# Reading a minibinder's interface with MSMEG_0570, edit by edit

The target was an MSMEG_0570 family nitrogen starvation response protein from Alphaproteobacteria, possibly a single domain of it. The site spanned its N-terminus, two helices and the loop joining them. Facing it was a helical minibinder of 85 residues.

Target sequence: MPETRFTVRWPDGRTEQLYSPSTVVRDHLTAGQTYPLEDFTQRCRVALEQASTRVEAKYGYRCTSADDQLAQIERKVSTFKAPADVVCLSIS

Starting binder: SLSKAQREILRLIEALDNGELTKQEVLKEAAKVVKRAKKSKSGRRRATLEKLLKIFEKAANGDAEEIEKEDLFILLFDAMHNLRS

Modelled complex:
Amino acid sequence: MPETRFTVRWPDGRTEQLYSPSTVVRDHLTAGQTYPLEDFTQRCRVALEQASTRVEAKYGYRCTSADDQLAQIERKVSTFKAPADVVCLSIS
Amino acid sequence: SLSKAQREILRLIEALDNGELTKQEVLKEAAKVVKRAKKSKSGRRRATLEKLLKIFEKAANGDAEEIEKEDLFILLFDAMHNLRS
């Protein structure tokens, strides 16, 4: 299964399981690492856009799950006041 | 939890991953599921499923090897995403 799940703890202490349609997220996040929210968002953007742009370039189809996951992350991050941190708890 | 259509696609993902079905077999079956299940969707989800259907049908009727297996997994997971209730 090429899908990668990663679990985070948001600044409010709540946990959430997030998805990447490819294993590229492992190149950008480390389990156990704490990130400033903006840095975390940029790492997710790079990873998710990489998967989406590859499929688009090859097949003319933009992956909607990667785009929706990124939008969901960006929306969630916008609910917190900077500076704040998020913890990548696990990648599986 | 998963809709019936999502469970059907998940089964195809598992069969592709374990080698039980070939890419061509998976593409043909995924096209059938999406064609049937997209009828209950509207808006962006339906438009997206229609694009996926065209990709699946074209590859199933032509050269399935033009789609790399890793990319087929991405497309199948995206189909599942758009088939949620």

On the target, one helix presented Ala51, Arg54, Val55, Lys58 and Tyr59. The loop held Tyr61, Arg62 and Cys63, and the next helix offered Thr64, Ser65 and Asp68. Met1, Pro2, Glu3, Tyr19 and Pro21 completed the site.

All structures here were modeled, so every effect on binding is a prediction rather than a measurement. A script chose the edits, applying each to the best design so far.

## The binder's fourth helix

The predicted call for D71W was that binding went down. The binder's Asp71 had formed salt bridges with the target's Arg54 and Lys58 and a hydrogen bond with its Tyr59. Tryptophan lay against target Arg54, Val55 and Tyr59 but made none of those bonds, suggesting that this positive patch preferred charge to bulk. The edit was dropped.

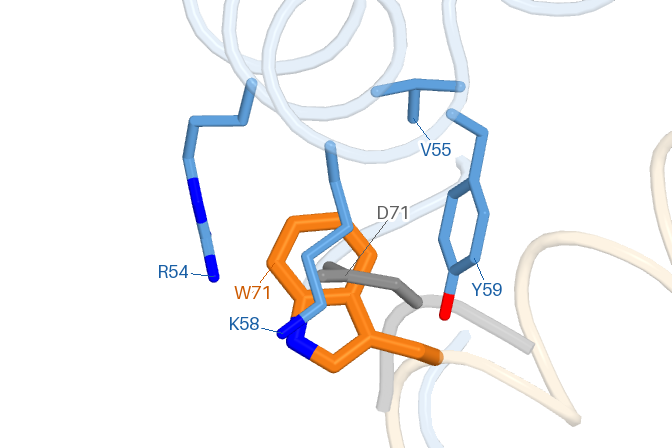
D71W beside target Arg54, Val55, Lys58 and Tyr59, with the old side chain in gray, the new one in orange and target residues in blue. Here and below, any dashes link polar atoms that lie close in one sampled model; only those that persist from model to model count as bonds in the text.

H81Y yielded a binder predicted to grip more firmly than the starting design. Histidine had rested on the target's Ser65 and Asp68 and hydrogen-bonded to the latter. Tyrosine kept all of that and also reached target Thr64, so its longer ring probably covered the surface better. The edit was carried forward.

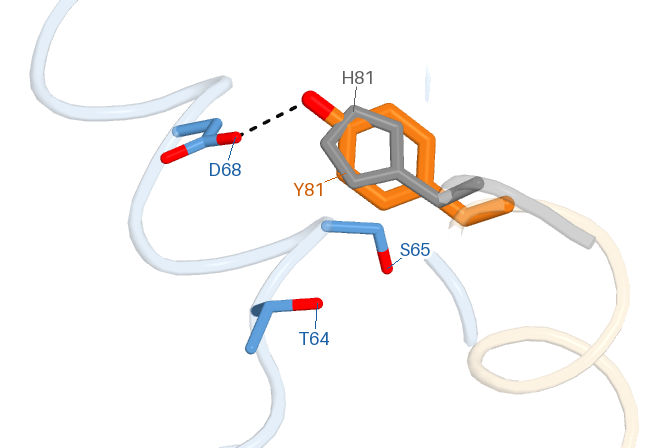
H81Y with target Thr64, Ser65 and Asp68.

F73E came next, and it was predicted to reduce binding. Both side chains touched the target's Pro2, but a charged carboxylate is likely a poorer partner for a proline ring than phenylalanine is. The binder's Phe77 also shifted, leaving target Met1 for Pro21 and Ser65. Phe73 stayed.

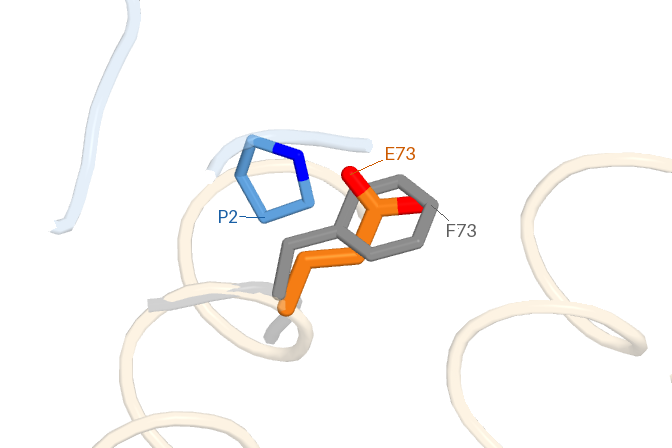
F73E next to target Pro2.

For F77L, the model indicated improved binding. Phenylalanine had lain against the target's Met1 and Glu3, whereas leucine sat against Glu3 and Pro21. The smaller, more flexible hydrophobe may have settled more easily there. It joined Tyr81 in the best design so far.

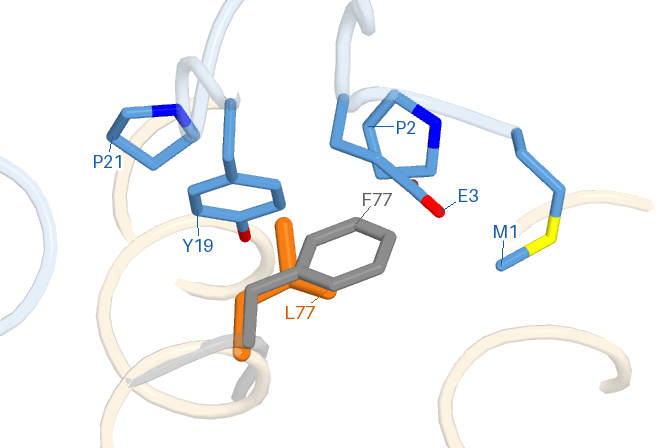
F77L among target Met1, Pro2, Glu3, Tyr19 and Pro21.

## Around the target's Tyr59 and Tyr61

The call for T48A was that predicted binding stayed flat. Alanine touched the target's Tyr61 just as threonine had, so the hydroxyl seemed dispensable. A hydrogen bond from binder Asp17 to the backbone of target Met1 disappeared at no apparent cost. The edit was not kept.

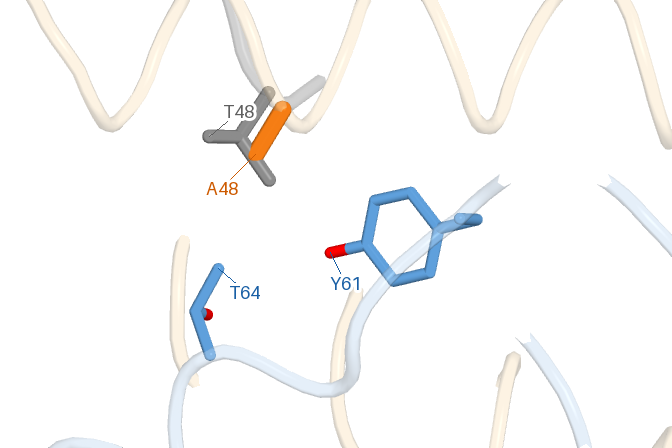
T48A near target Tyr61 and Thr64.

L52K gave a binder expected to hold far less firmly than the best design so far. Leucine had pressed against the target's Tyr61, while lysine left that ring and only grazed Arg62. Binder Asp78 also lost its packing against the ring. Trading a hydrophobic support for a positive charge near an arginine probably unsettled the area, and Leu52 remained.

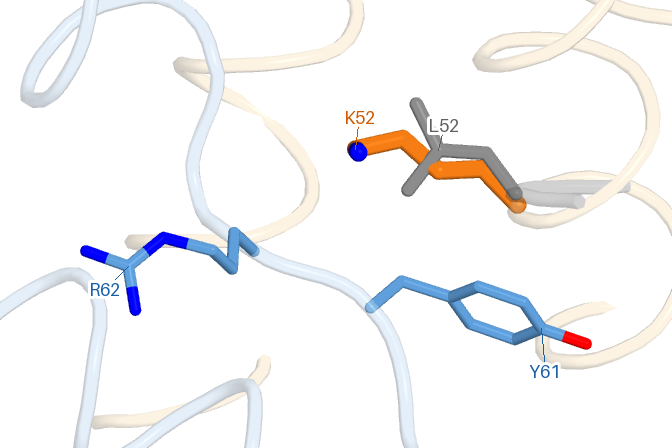
L52K with target Tyr61 and Arg62.

E68P and I74P were tried together and were predicted to reduce binding sharply. The binder's Glu68 had made salt bridges to target Arg54 and Lys58 and a backbone hydrogen bond to Tyr59, which its replacement merely brushed. At binder position 74, proline kept isoleucine's contact with target Val55 but lost Cys63, and it may have strained the fourth helix. Either edit could have been responsible, and both were discarded.

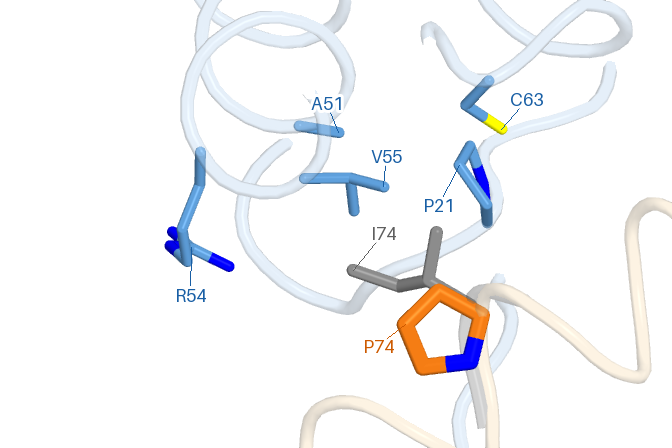
I74P among target Pro21, Ala51, Arg54, Val55 and Cys63.

## The target's two flanks and the loop between

With I13L and R84G together, modeled binding was essentially unaltered. The binder's Ile13 had touched target Met1 and Pro2, while leucine touched only Met1. Glycine gave up the faint contact between binder Arg84 and target Asp68. Neither lost contact appeared important, though the pairing could have masked individual effects. Neither edit was retained.

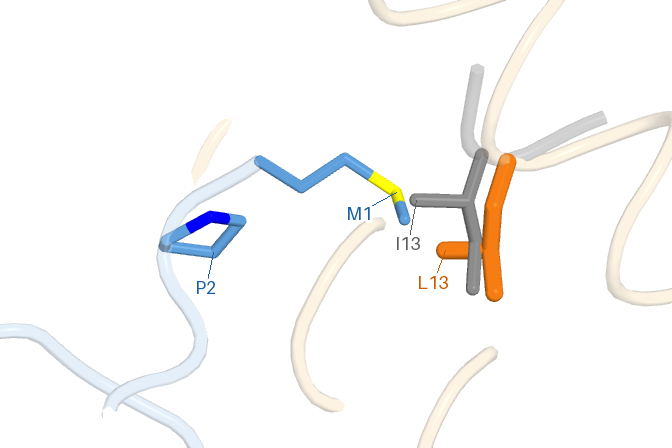
I13L beside target Met1 and Pro2.

For D78A, the predicted call was a steep fall in binding. The binder's Asp78 had hydrogen-bonded to target Tyr61, Thr64 and Ser65, including the backbones of the latter two. A carboxylate suits the start of a helix, where backbone NH groups lack partners, and alanine offers no substitute. The complex could not be modeled with confidence, so the new contacts were unknown. Asp78 stayed.

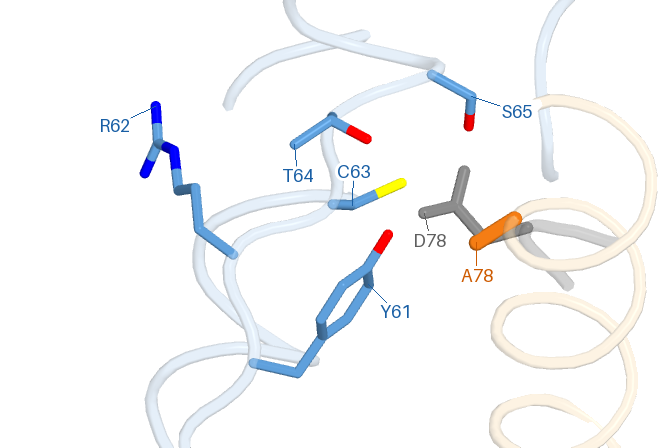
D78A with target Tyr61, Arg62, Cys63, Thr64 and Ser65.

L10I produced a binder predicted to grip about as firmly as the best design so far. Leucine had only skimmed the target's Met1, and isoleucine made no lasting contact, so there was apparently little to lose. The edit was set aside.

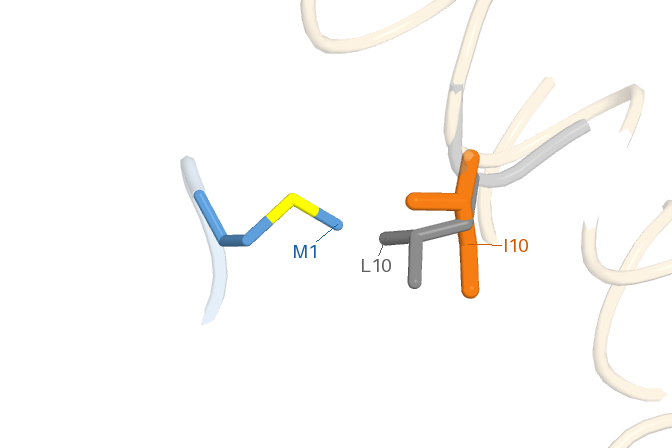
L10I near target Met1.

Next came L10R with I13V, a pair predicted to enhance binding. Unlike leucine, arginine lay along the target's Met1 and formed a salt bridge with its Glu3. Valine preserved isoleucine's contacts with target Met1 and Pro2. The new charge pair was the likelier explanation, although neither edit was tested alone. Both were carried forward.

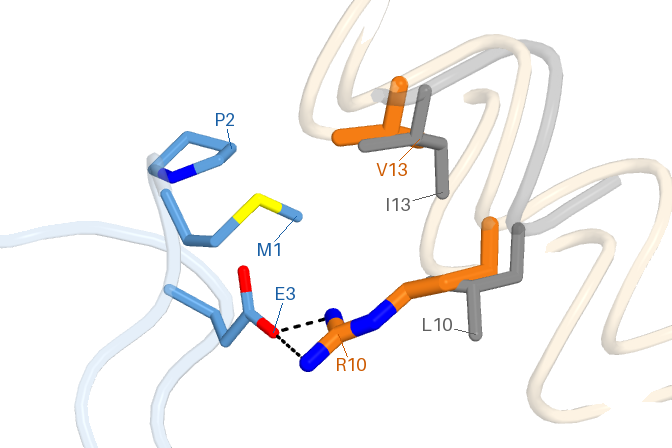
L10R and I13V with target Met1, Pro2 and Glu3.

The model's verdict on L77I was badly impaired binding. Isoleucine retained leucine's contacts with target Glu3 and Pro21 and added Pro2 and Tyr19, while binder Ile74 lost touch with target Arg54. These contacts did not explain so large a drop. Branching close to the backbone may have made isoleucine an awkward fit in this helix. Leu77 was kept.

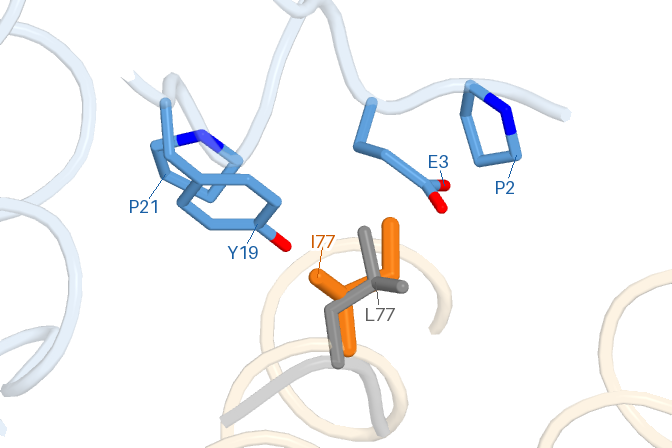
L77I among target Pro2, Glu3, Tyr19 and Pro21.

## The binder's ends and second helix

The call for S85N was no real change in predicted binding. Neither serine nor asparagine at the binder's C-terminus held any steady contact with the target, which probably made the swap immaterial. It was not adopted.

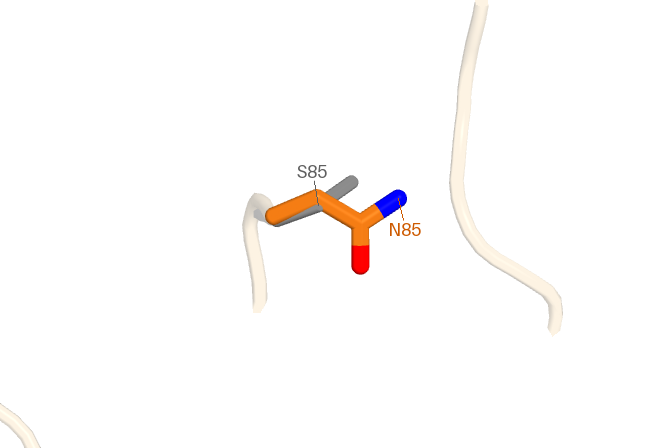
S85N, with no target residue close enough to draw.

R10V with R84N yielded a binder expected to grip less firmly than the best design so far. Valine lost arginine's contact with target Met1 and its salt bridge to Glu3, while asparagine lost only a glancing touch on target Asp68. Since binder Arg84 had been replaced earlier without evident harm, position 10 was the likelier cause, though this was not isolated. Both edits were dropped.

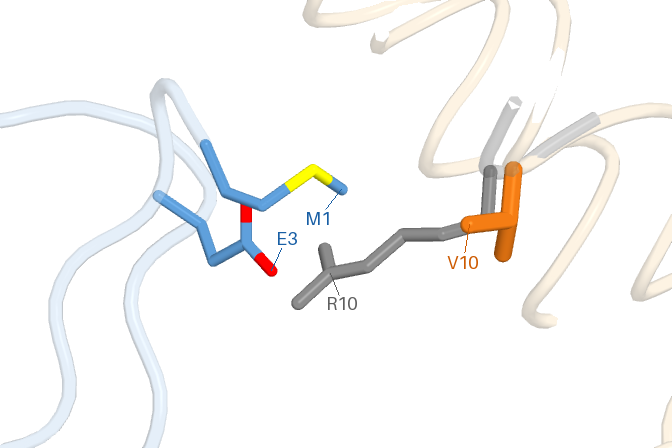
R10V near target Met1 and Glu3.

Q24R was predicted to do little to binding. Glutamine and arginine alike stayed clear of the target at this spot in the binder's second helix. Binder Ile55 and Leu75 picked up contacts with target Tyr59, to no evident benefit, and the edit was left out.

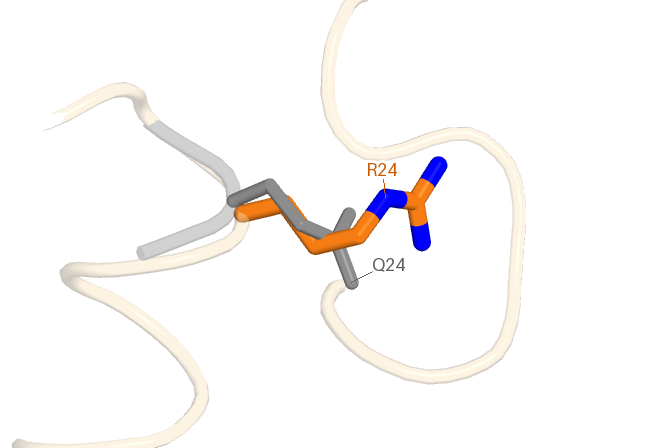
Q24R, with no target residue within drawing range.

## The target's central loop and its surroundings

For D78E, the model reported severely impaired binding. Glutamate still hydrogen-bonded to the target's Thr64 and Ser65, backbones included, but lost aspartate's hydrogen bond and packing with Tyr61. Binder Ile74 also came away from target Ala51 and Arg54, and binder Asp71 from target Val55. The extra methylene may have nudged the helix out of place. Together with the alanine result, this suggested that both charge and length mattered, and Asp78 remained.

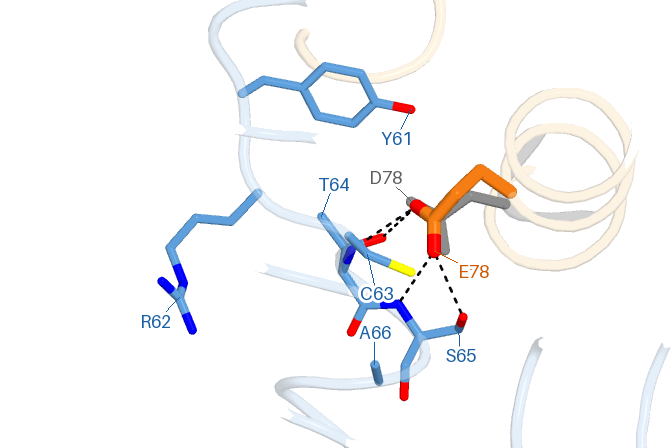
D78E with target Tyr61, Arg62, Cys63, Thr64, Ser65 and Ala66.

The predicted call for K54P was that binding held level. Neither lysine nor proline at this binder position engaged the target, and binder Glu68 regained a backbone hydrogen bond to target Tyr59. Proline often disrupts helices, and the contacts did not reveal why the third helix tolerated it. The edit was not taken up.

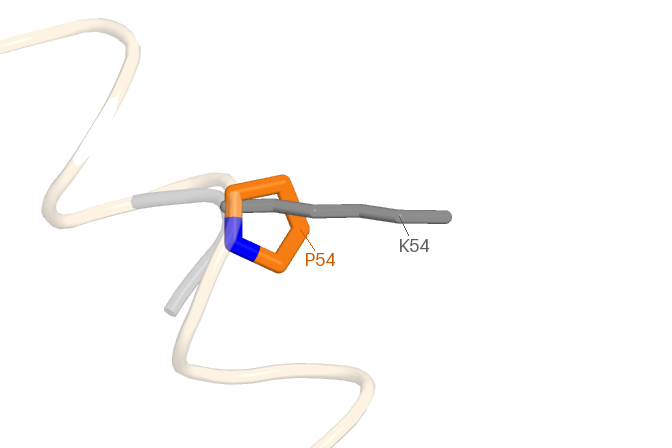
K54P, with no target residue near enough to show.

I67M gave a binder predicted to hold about as firmly as the best design so far. Methionine rested on the target's Tyr59 as isoleucine had, and binder Ile55 and Leu75 also met that ring. Either hydrophobe seemed adequate in this binder loop, so Ile67 stayed.

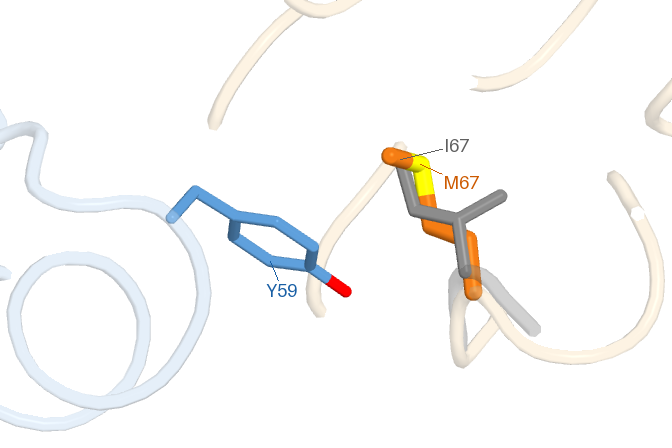
I67M against target Tyr59.

## What the target wants from a binder

The best design overall carried L10R, I13V, F77L and H81Y. It was predicted to bind far better than the starting design, with a confidently modeled interface.

Final binder: SLSKAQREIRRLVEALDNGELTKQEVLKEAAKVVKRAKKSKSGRRRATLEKLLKIFEKAANGDAEEIEKEDLFILLLDAMYNLRS

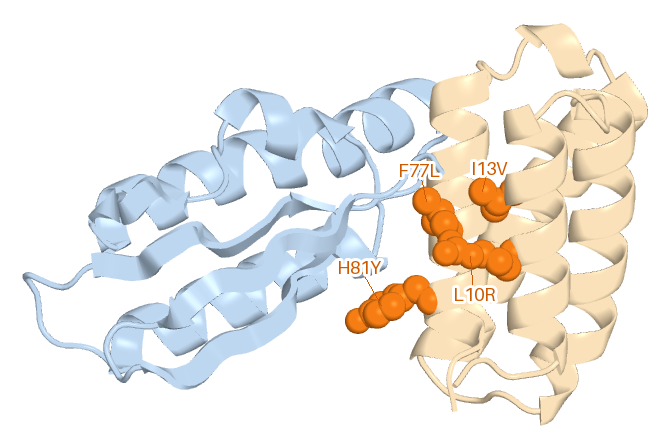
The final complex, with the target in pale blue, the binder in pale orange and side chains that differ from the start as orange spheres.

The predictions favored an interface built on the binder's fourth helix. At its center was aspartate at position 78, bonded to target Tyr61, Thr64 and Ser65, with Leu52 of the binder supporting target Tyr61. On one side, they favored an acid at binder position 71 facing target Arg54 and Lys58, accompanied by binder Glu68 and the hydrophobic Ile74. On the other, they favored tyrosine at position 81, reaching target Asp68.

Near the target's N-terminus, the models preferred phenylalanine at binder position 73, leucine at 77 and, judging from paired edits, arginine at 10 to meet target Glu3. Binder positions 24, 48, 54, 67 and 85 accepted the substitutions tried without predicted gain.

The predictions argued against shortening or lengthening the binder's Asp78, isoleucine at 77, lysine at 52, glutamate at 73, tryptophan at 71, and prolines at 68 and 74 together. Touching more of the target was no guarantee of better predicted binding, which seemed to depend on matching each side chain's length, shape and charge to its spot.